The target is the UPF0235 protein OA2633_10629 from Alphaproteobacteria.

Target sequence: MKDGLRLFVRVQPRASRAGFDGARAGTDGRIRLAARVRAAPDKGAANTELCALTAKTLGVPKSTVSVIAGATQREKTLLVRSEESIQLLDAVTALLHDPGS

Starting nanobody binder, numbered sequentially along the chain: QVQLQESGGGLVQAGGSLRLSCAASGGTSRIELMGWFRQAPGKEREFVAASFRIGGITYYADSVRGRFTISRDNAKNTVYLEMNSLKPEDTAVYYCAATLREGGSRTRYYGTWFWGQGTQVTVSS

Predicted complex (target, then binder):
């Protein structure tokens, strides 16, 4: 059995710079992690970049990050697997912290 | 300093339910994450569930998803773990955990972890 964390994100494709912008209200009023990717929103390119960006930001291997819901929508769910739960939780907490704070 | 106090542990038969509580005191406005870890005898402490203050975002270990529900009452600085459909393998000491939001100057979040003393959950077959 292994830990898996689900991250709820809202993705802006075609951005000039990739990155995360902290937590923001989504279209349904639910809070989501705001993400920007450079890729166009076509078939998997944005998803591939989002997984790579997420893995780099969290310090986990790219293979441990996958899109498990919303593959064709801006509001997506990522699954992140890690055997280092405390380290992963610290990294996720940092992502939720707005850089402007 | 933040202090965490767990309650609600005990002995229950397989298939049963328990509700754990963890109340935080001291400096609680800076708490970003509250959650639960557990440690069975001879095993490493493992993640169970977490609740973030912002947006009610929650995360669960796969082993408990669908059976356990974490919830949070920010006015009381308290997190709850509702454990249903308990199995003998859920037997462990359950620890409340919290992280404080502390400013990092450049590129990194610096969190300080606080741990409760633990509450025993025993699930008999």
């Amino acid at each position: 059995m292994k830990d898996g964390l689900r991250l709820f994100v809202r993705v802006q494709p075609r951005a000039s710079r990739a990155g995360f912008d902290g937590a923001r209200a989504g279209t349904d009023g639910r809070i989501r992690l705001a993400a920007r990717v450079r890729a166009a929103p076509d078939k998997g390119a944005a998803n591939t970049e989002l997984c790579a960006l997420t893995a780099k930001t969290l310090g986990v291997p790219k293979s441990t990050v996958s899109v498990i819901a919303g593959a064709t929508q801006r509001e997506k769910t990522l699954l992140v697997r890690s055997e280092e739960s405390i380290q992963l939780l610290d990294a996720v907490t940092a992502l939720l912290h707005d850089p402007g704070s | 300093q933040v202090q965490l106090q767990e309650s609600g542990g005990g002995l229950v038969q397989a298939g049963g339910s328990l509700r754990l509580s963890c109340a935080a005191s001291g400096g609680t406005s800076r708490i970003e994450l509250m959650g639960w870890f557990r440690q069975a005898p001879g095993k490493e402490r493992e993640f169970v569930a977490a609740s973030f203050r912002i947006g009610g975002i929650t995360y669960y270990a796969d082993s408990v998803r669908g059976r356990f529900t974490i919830s949070r009452d920010n006015a009381k600085n308290t997190v709850y773990l509702e454990m249903n459909s308990l199995k003998p393998e859920d037997t462990a000491v359950y620890y409340c955990a919290a992280t404080l939001r502390e400013g990092g100057s450049r590129t990194r979040y610096y969190g300080t972890w606080f741990w409760g003393q633990g509450t025993q959950v025993t699930v008999s077959s």

All structures and changes in binding described here are computed predictions, not measurements.

The first variant makes two swaps in the binder's CDR3, Arg101 to Asn and Glu102 to His. Arg101 rests against target His97, while Glu102 has no lasting contact. With these swaps, predicted binding comes out stronger than for the starting design. Asn101 keeps the contact with target His97 and adds a hydrogen bond to it, and the backbone of binder Gly111 gains one to target Asp90. His102 stays unengaged, so the short amide at 101 is the likelier contributor, though neither swap is tested alone. This variant becomes the parent, the best design so far, on which further swaps are made.

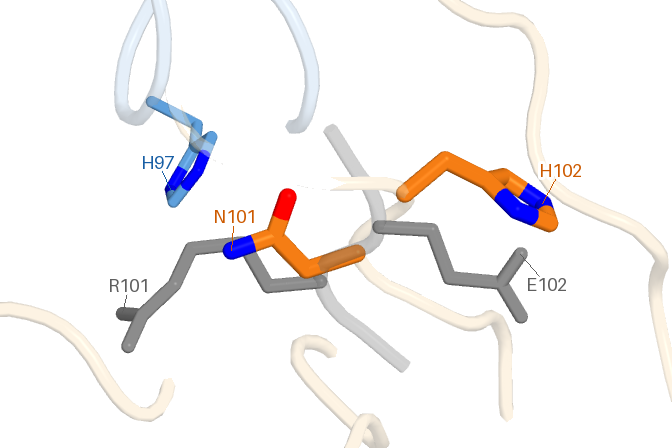
Arg101 to Asn and Glu102 to His near target His97, with old side chains gray, new ones orange and target residues blue. Each close-up shows one of several predicted models, with close polar atoms joined by dashes; some don't hold up in repeat predictions, and the text doesn't count them.

In CDR2, Phe52 is swapped to Trp. The phenylalanine lies against Val92, Thr93 and Leu96 on a target helix. The Trp52 variant is predicted to bind more strongly, and it is carried forward. The indole keeps those contacts, reaches target Leu89 and hydrogen-bonds to Thr93, so a broader ring with an NH donor seems to suit this mostly nonpolar surface. The pose also shifts: binder Phe47 moves from target Leu5 to Glu84, and binder Tyr59 gains a hydrogen bond to the backbone of target Ser82.

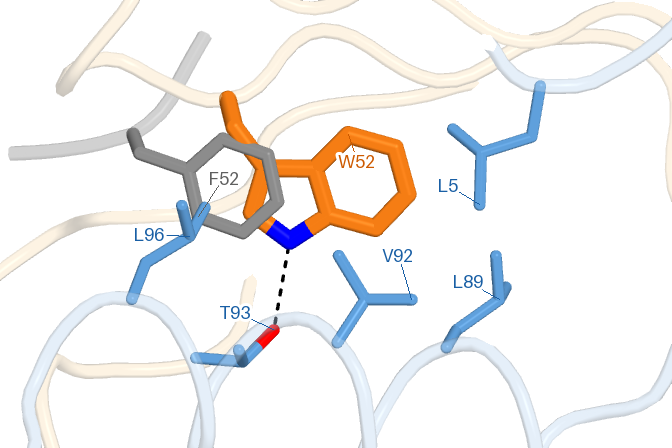
Phe52 to Trp, with target Leu5, Leu89, Val92, Thr93 and Leu96.

The next variant combines Leu33 to Tyr in CDR1 with Trp52 to Val. Both old residues touch target Leu89, and Trp52 also covers Val92, Thr93 and Leu96. Computed against the parent, the outcome is strongly negative for binding. No reliable pose emerges. Valine may leave the helix uncovered, or tyrosine may crowd it, but the two effects cannot be separated.

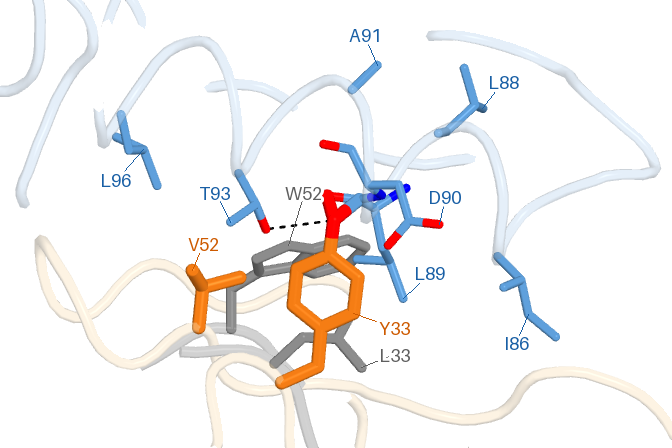
Leu33 to Tyr and Trp52 to Val, with target residues including Leu89, Thr93 and Leu96.

Tyr59 in CDR2 is swapped to Lys. The tyrosine contacts target Gly4, Leu5, Glu84, Leu88 and Leu89, and hydrogen-bonds to the Ser82 backbone. According to the prediction, this variant binds the target far worse than the parent. Lys59 forms a salt bridge with target Glu84 but loses Leu88, Leu89 and the backbone bond. The new ion pair apparently cannot repay those losses, and a positive charge may also be unwelcome near target Arg6.

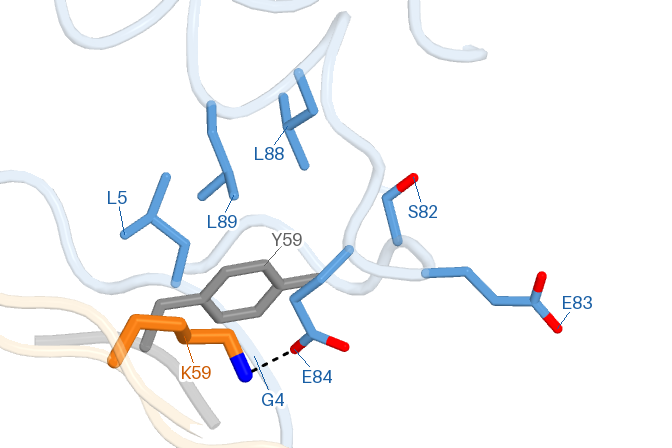
Tyr59 to Lys, with target Gly4, Leu5, Ser82, Glu84, Leu88 and Leu89.

Two CDR3 swaps come together, Arg106 to Tyr and Tyr110 to Arg. Arg106 only grazes target Asp98 and Ser101, and Tyr110 has no consistent partner. With this pair, modelled binding comes out about equal to that of the parent, which is retained. Tyr106 settles against target Thr57, Ala94, Leu95 and Asp98, while Arg110 brushes target Asp90. The added contacts bring no evident benefit, and the structure does not show why.

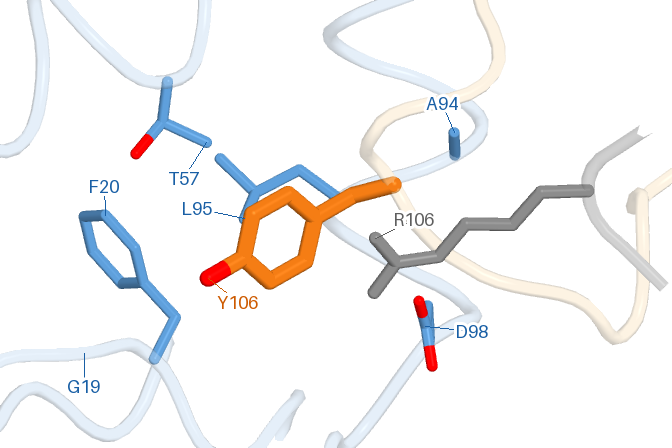
Arg106 to Tyr near target Thr57, Ala94, Leu95 and Asp98, with the parent laid onto the new pose.

Tyr59 to Phe is paired with His102 to Asn. Tyr59 holds its ring against the target and its hydroxyl toward the target Ser82 backbone, whereas His102 is unengaged. The variant is expected to bind about as strongly as the parent, and neither swap is kept. Phe59 preserves the ring contacts without the hydrogen bond, and Asn102 only skims target His97. This suggests that the tyrosine hydroxyl contributes little.

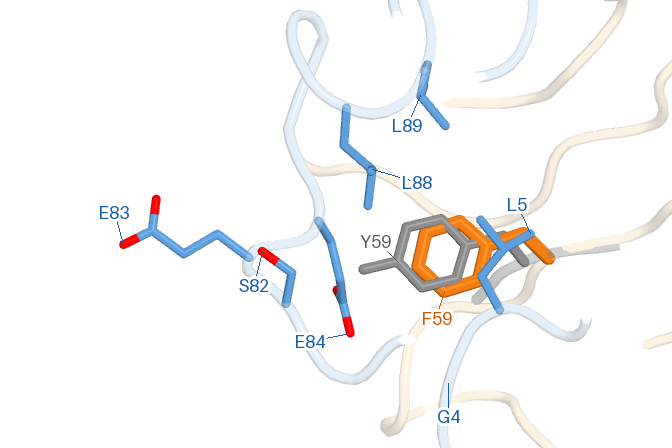
Tyr59 to Phe, with target Gly4, Leu5, Ser82, Glu84, Leu88 and Leu89.

Leu33 to Ala is combined with Ile54 to Val in CDR2. Leu33 sits against target Leu89, and Ile54 lightly touches target Ala23, Ile31 and Leu96. Relative to the parent, the computed effect on binding is strongly negative. The binder can no longer be placed with confidence. Trimming both side chains may remove nonpolar support around binder Trp52, although neither swap can be blamed individually.

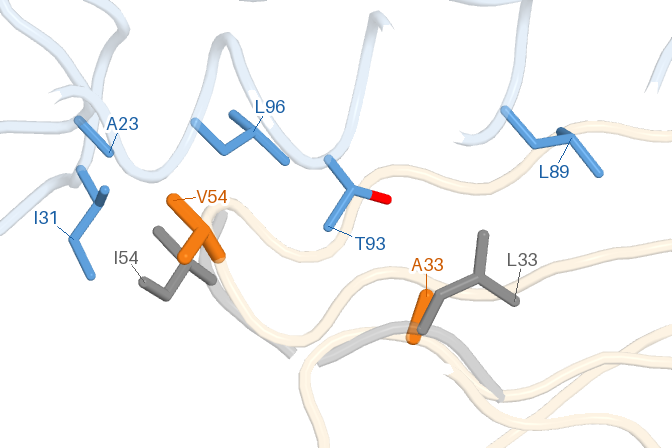
Leu33 to Ala and Ile54 to Val, laid onto the parent's pose, with target Ala23, Ile31, Leu89, Thr93 and Leu96.

Another variant carries Leu33 to Pro and, in CDR2, Ala50 to Tyr. Both old residues face target Leu89, though the alanine hardly reaches it. The prediction has this variant binding far worse than the parent. Tyr50 now meets target Leu89 and Pro33 meets target Thr93, while binder Glu32 and Asn101 lose their packing against target Thr93 and His97, respectively. Proline may distort CDR1, or the bulky tyrosine may push its neighbours out of place.

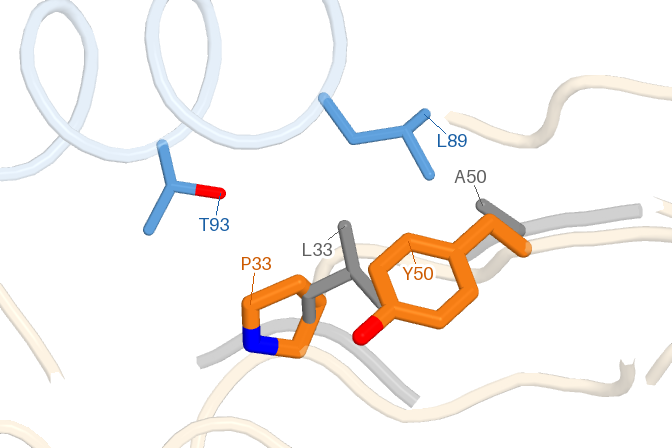
Leu33 to Pro and Ala50 to Tyr, with target Leu89 and Thr93.

Trp52 is swapped to Asn on its own. The indole spans target Leu89, Val92, Thr93 and Leu96 and hydrogen-bonds to Thr93. With Asn52, predicted binding comes out much weaker than for the parent. There is no dependable pose to inspect. Asparagine can also donate a hydrogen bond, so the missing ingredient is probably the large nonpolar face of the ring.

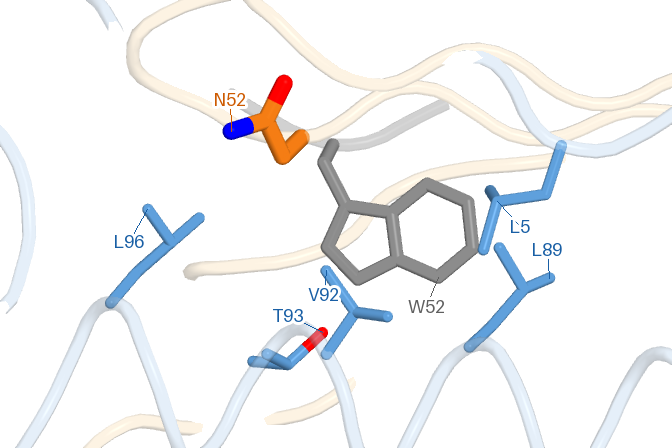
Trp52 to Asn, with target Leu5, Leu89, Val92, Thr93 and Leu96.

Ile57 in CDR2, which leans on target Leu96, is swapped to Val. The Val57 variant is predicted to bind less strongly than the parent. Valine makes only glancing contact with target Leu5, Arg6 and Leu96, and binder Tyr59 loses target Leu89. The position appears to need reach, since removing a single carbon loosens the packing.

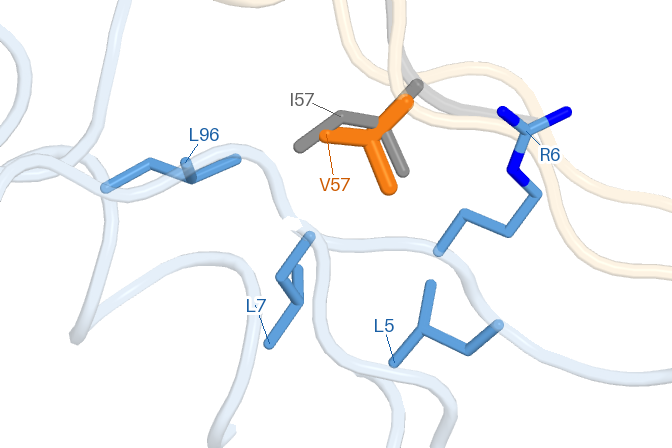
Ile57 to Val, with target Leu5, Arg6, Leu7 and Leu96.

Tyr59 is swapped to Asp. In the parent, the tyrosine still touches target Gly4, Leu5, Glu84, Leu88 and Leu89 and bonds to the Ser82 backbone. Computed against that design, the outcome is positive for binding, and the variant becomes the parent. Asp59 lies along Leu5 and Arg6 on a target strand and hydrogen-bonds to the Arg6 backbone. Binder Phe47 trades target Glu84 for Met1 and Leu5, binder Ile54 gains target Leu96, and binder Asp62 no longer sits near the like charge of target Glu84. The benefit may come from this rearrangement as a whole. An acid near target Arg6 also fits the opposite result with lysine, although Asp59 forms no salt bridge.

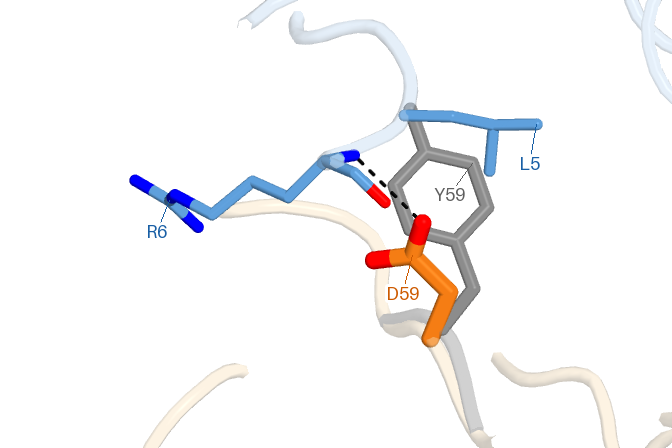
Tyr59 to Asp beside target Leu5 and Arg6, with the previous parent laid onto the new pose.

Leu33 to Tyr is now paired with Tyr109 to Trp in CDR3. Leu33 contacts target Leu89, while Tyr109 just brushes target Asp90 and Ala94. According to the prediction, the variant binds worse than the parent. Tyr33 retains target Leu89, and Trp109 spreads over target Asp90, Thr93, Ala94 and His97. These contacts do not explain the decline, and either swap could be responsible.

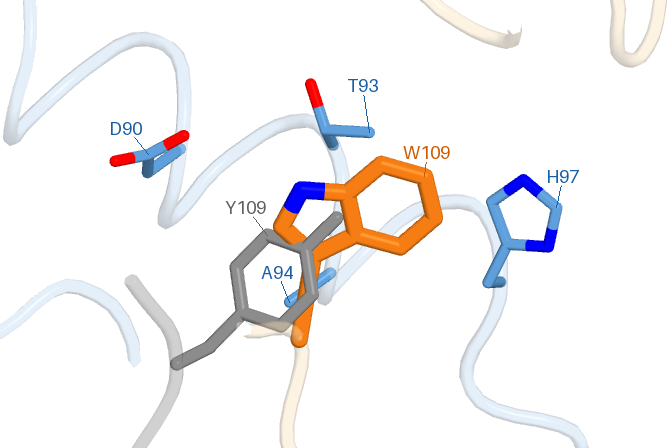
Tyr109 to Trp near target Asp90, Thr93, Ala94 and His97, with the parent laid onto the new pose.

Ile57 to Tyr comes with Gly111 to Arg in CDR3. Ile57 touches target Ile31 and Leu96, and the Gly111 backbone hydrogen-bonds to target Asp90. With both swaps, expected binding comes out about level with the parent, which stays in place. Tyr57 keeps the isoleucine's partners and adds packing and a backbone hydrogen bond at target Phe8. Arg111, however, loses the bond to target Asp90, and binder Glu32 loses its packing against target His97. A gain at one site may be cancelling a loss at the other.

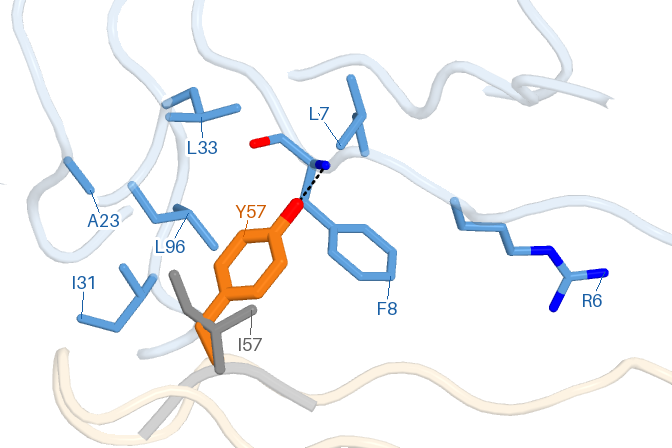
Ile57 to Tyr, with target residues including Phe8, Ile31 and Leu96.

Leu33, the CDR1 neighbour of target Leu89, is swapped to Val alone. This variant is expected to bind about as strongly as the parent and is not carried forward. Val33 only grazes target Thr93, and binder Glu32 and Asn101 lose packing against the same helix. The direct contact between position 33 and target Leu89 therefore seems dispensable, at least while a branched nonpolar side chain remains.

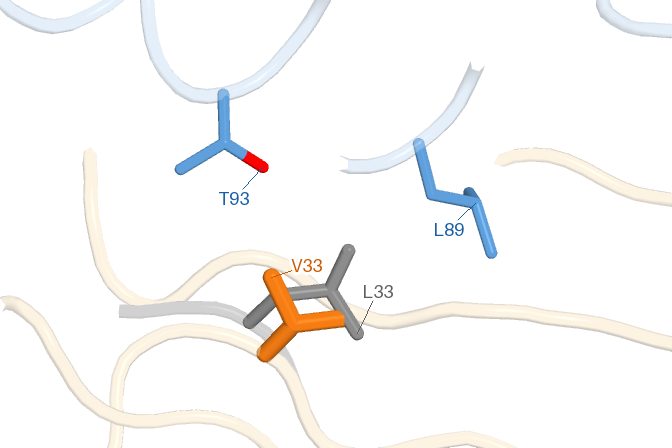
Leu33 to Val, with target Leu89 and Thr93.

Trp52, still covering target Leu89, Val92, Thr93 and Leu96, is swapped to Glu. Compared with the parent, the computed outcome is strongly negative for binding. No trustworthy pose is found. Glutamate removes the ring and would put a charge against a largely hydrophobic patch, where shedding its water is likely to be costly.

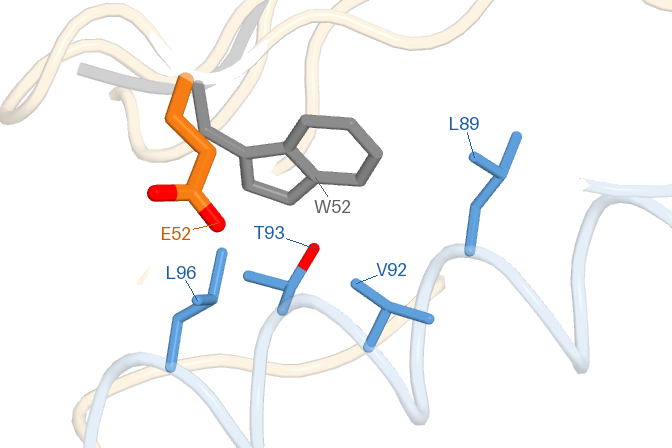
Trp52 to Glu, laid onto the parent's pose, with target Leu89, Val92, Thr93 and Leu96.

Gly55 in CDR2, which makes only faint contact with target Ile31, is swapped to Tyr. The variant is predicted to bind better than the parent and replaces it. Tyr55 lies against target Ala23, Ile31 and Leu96. Elsewhere, binder Ser63 gains a hydrogen bond to target Asp3, and binder Glu32 loses target Thr93. The ring plausibly covers nonpolar surface between the target's strands and helix that glycine leaves exposed.

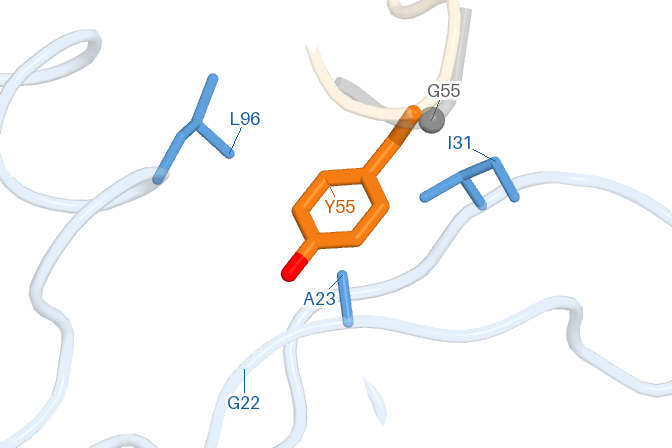
Gly55 to Tyr, with target Gly22, Ala23, Ile31 and Leu96.

Trp113 in CDR3 is swapped to Arg. The tryptophan rests on target Ile86, Leu89 and Asp90 and hydrogen-bonds to Asp90. With Arg113, modelled binding comes out weaker than for the parent. Arginine forms a salt bridge with target Asp90 but gives up Ile86 and Leu89, and binder Ser63 loses its bond to target Asp3. Charge pairing appears to be a poor substitute for a ring that provides both burial and a hydrogen bond.

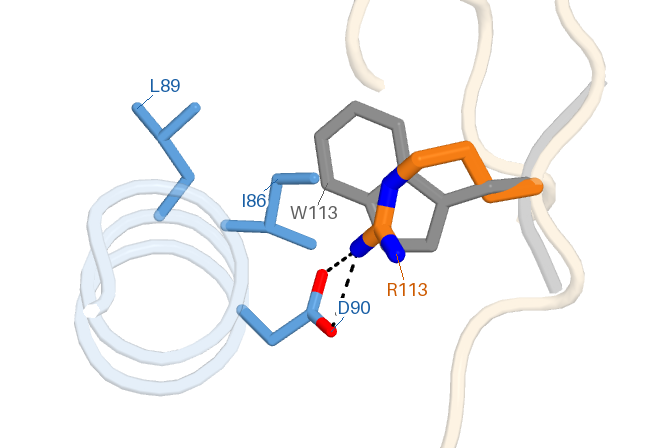
Trp113 to Arg, with target Ile86, Leu89 and Asp90.

Ile57 to Trp is combined with Gly111 to Ser. In this parent, Ile57 contacts target Ile31 and Leu96, and Gly111 only skims target Asp90. The variant is predicted to bind more strongly, and both swaps are kept. Trp57 retains the old partners and extends across target Leu7, Phe8, Arg32 and Leu33, while Ser111 hydrogen-bonds to target Asp90. Binder Ser63 and Asn101 lose their hydrogen bonds to target Asp3 and His97. Wider coverage of the strands and a small donor beside the acid may both help, but their shares are unresolved.

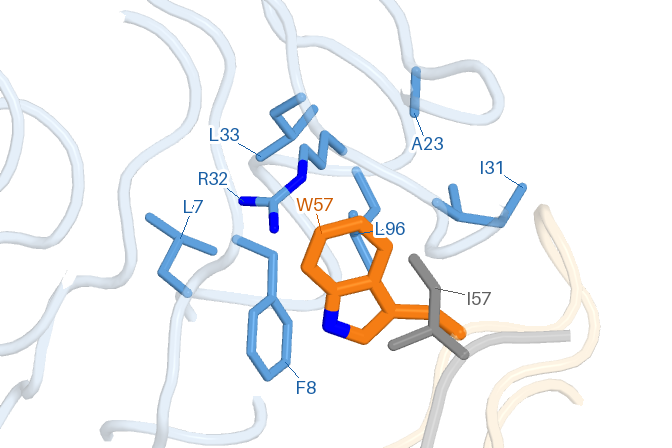
Ile57 to Trp, with target Leu7, Phe8, Ile31, Arg32, Leu33 and Leu96.

This last variant is the best overall, with a confidently modelled interface and predicted binding far stronger than that of the starting design. It carries Phe52 to Trp, Gly55 to Tyr, Ile57 to Trp, Tyr59 to Asp, Arg101 to Asn, Glu102 to His and Gly111 to Ser.

Final sequence: QVQLQESGGGLVQAGGSLRLSCAASGGTSRIELMGWFRQAPGKEREFVAASWRIYGWTDYADSVRGRFTISRDNAKNTVYLEMNSLKPEDTAVYYCAATLNHGGSRTRYYSTWFWGQGTQVTVSS

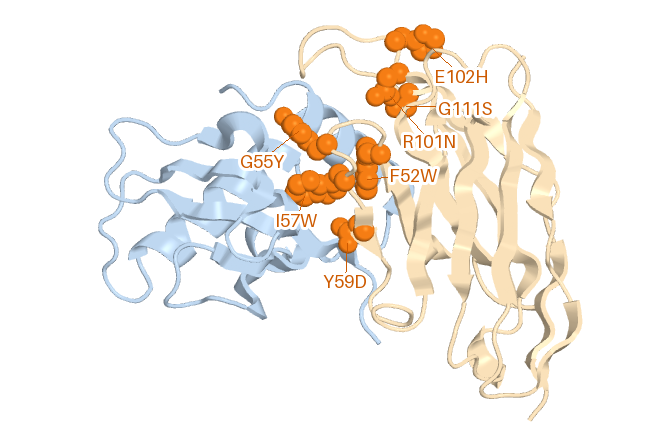
The whole final complex, with the target pale blue, the binder pale orange and side chains that differ from the start as orange spheres.

The predictions favor a binder that covers the nonpolar face of the target helix from Ile86 to Leu96 and continues onto the neighbouring strands. CDR2 does this with large aromatics: Trp52 on the helix, Tyr55 over target Ala23, Ile31 and Leu96, and Trp57 reaching target Leu7, Phe8 and Leu33. Binder Trp113 covers target Ile86 and Leu89, alongside the framework residues Phe37, Phe47 and Trp115, which are never varied. Short polar side chains are favored at the margins, namely Asp59 at the target Arg6 backbone and possibly Ser111 at target Asp90. Trp57 and Ser111 are supported only as a pair, as are Asn101 and His102. Binder position 33 accepts leucine or valine, whereas tyrosine, alanine and proline appear there only in double swaps that fare worse.

The predictions argue against smaller or charged replacements for Trp52, a shorter side chain at 57, and lysine at 59 or arginine at 113, even though each of those two forms a salt bridge. Added aromatic contacts at 106 and 109 bring no predicted gain in the pairs tried, so extra bulk appears best placed in CDR2, where the target's helix meets its strands.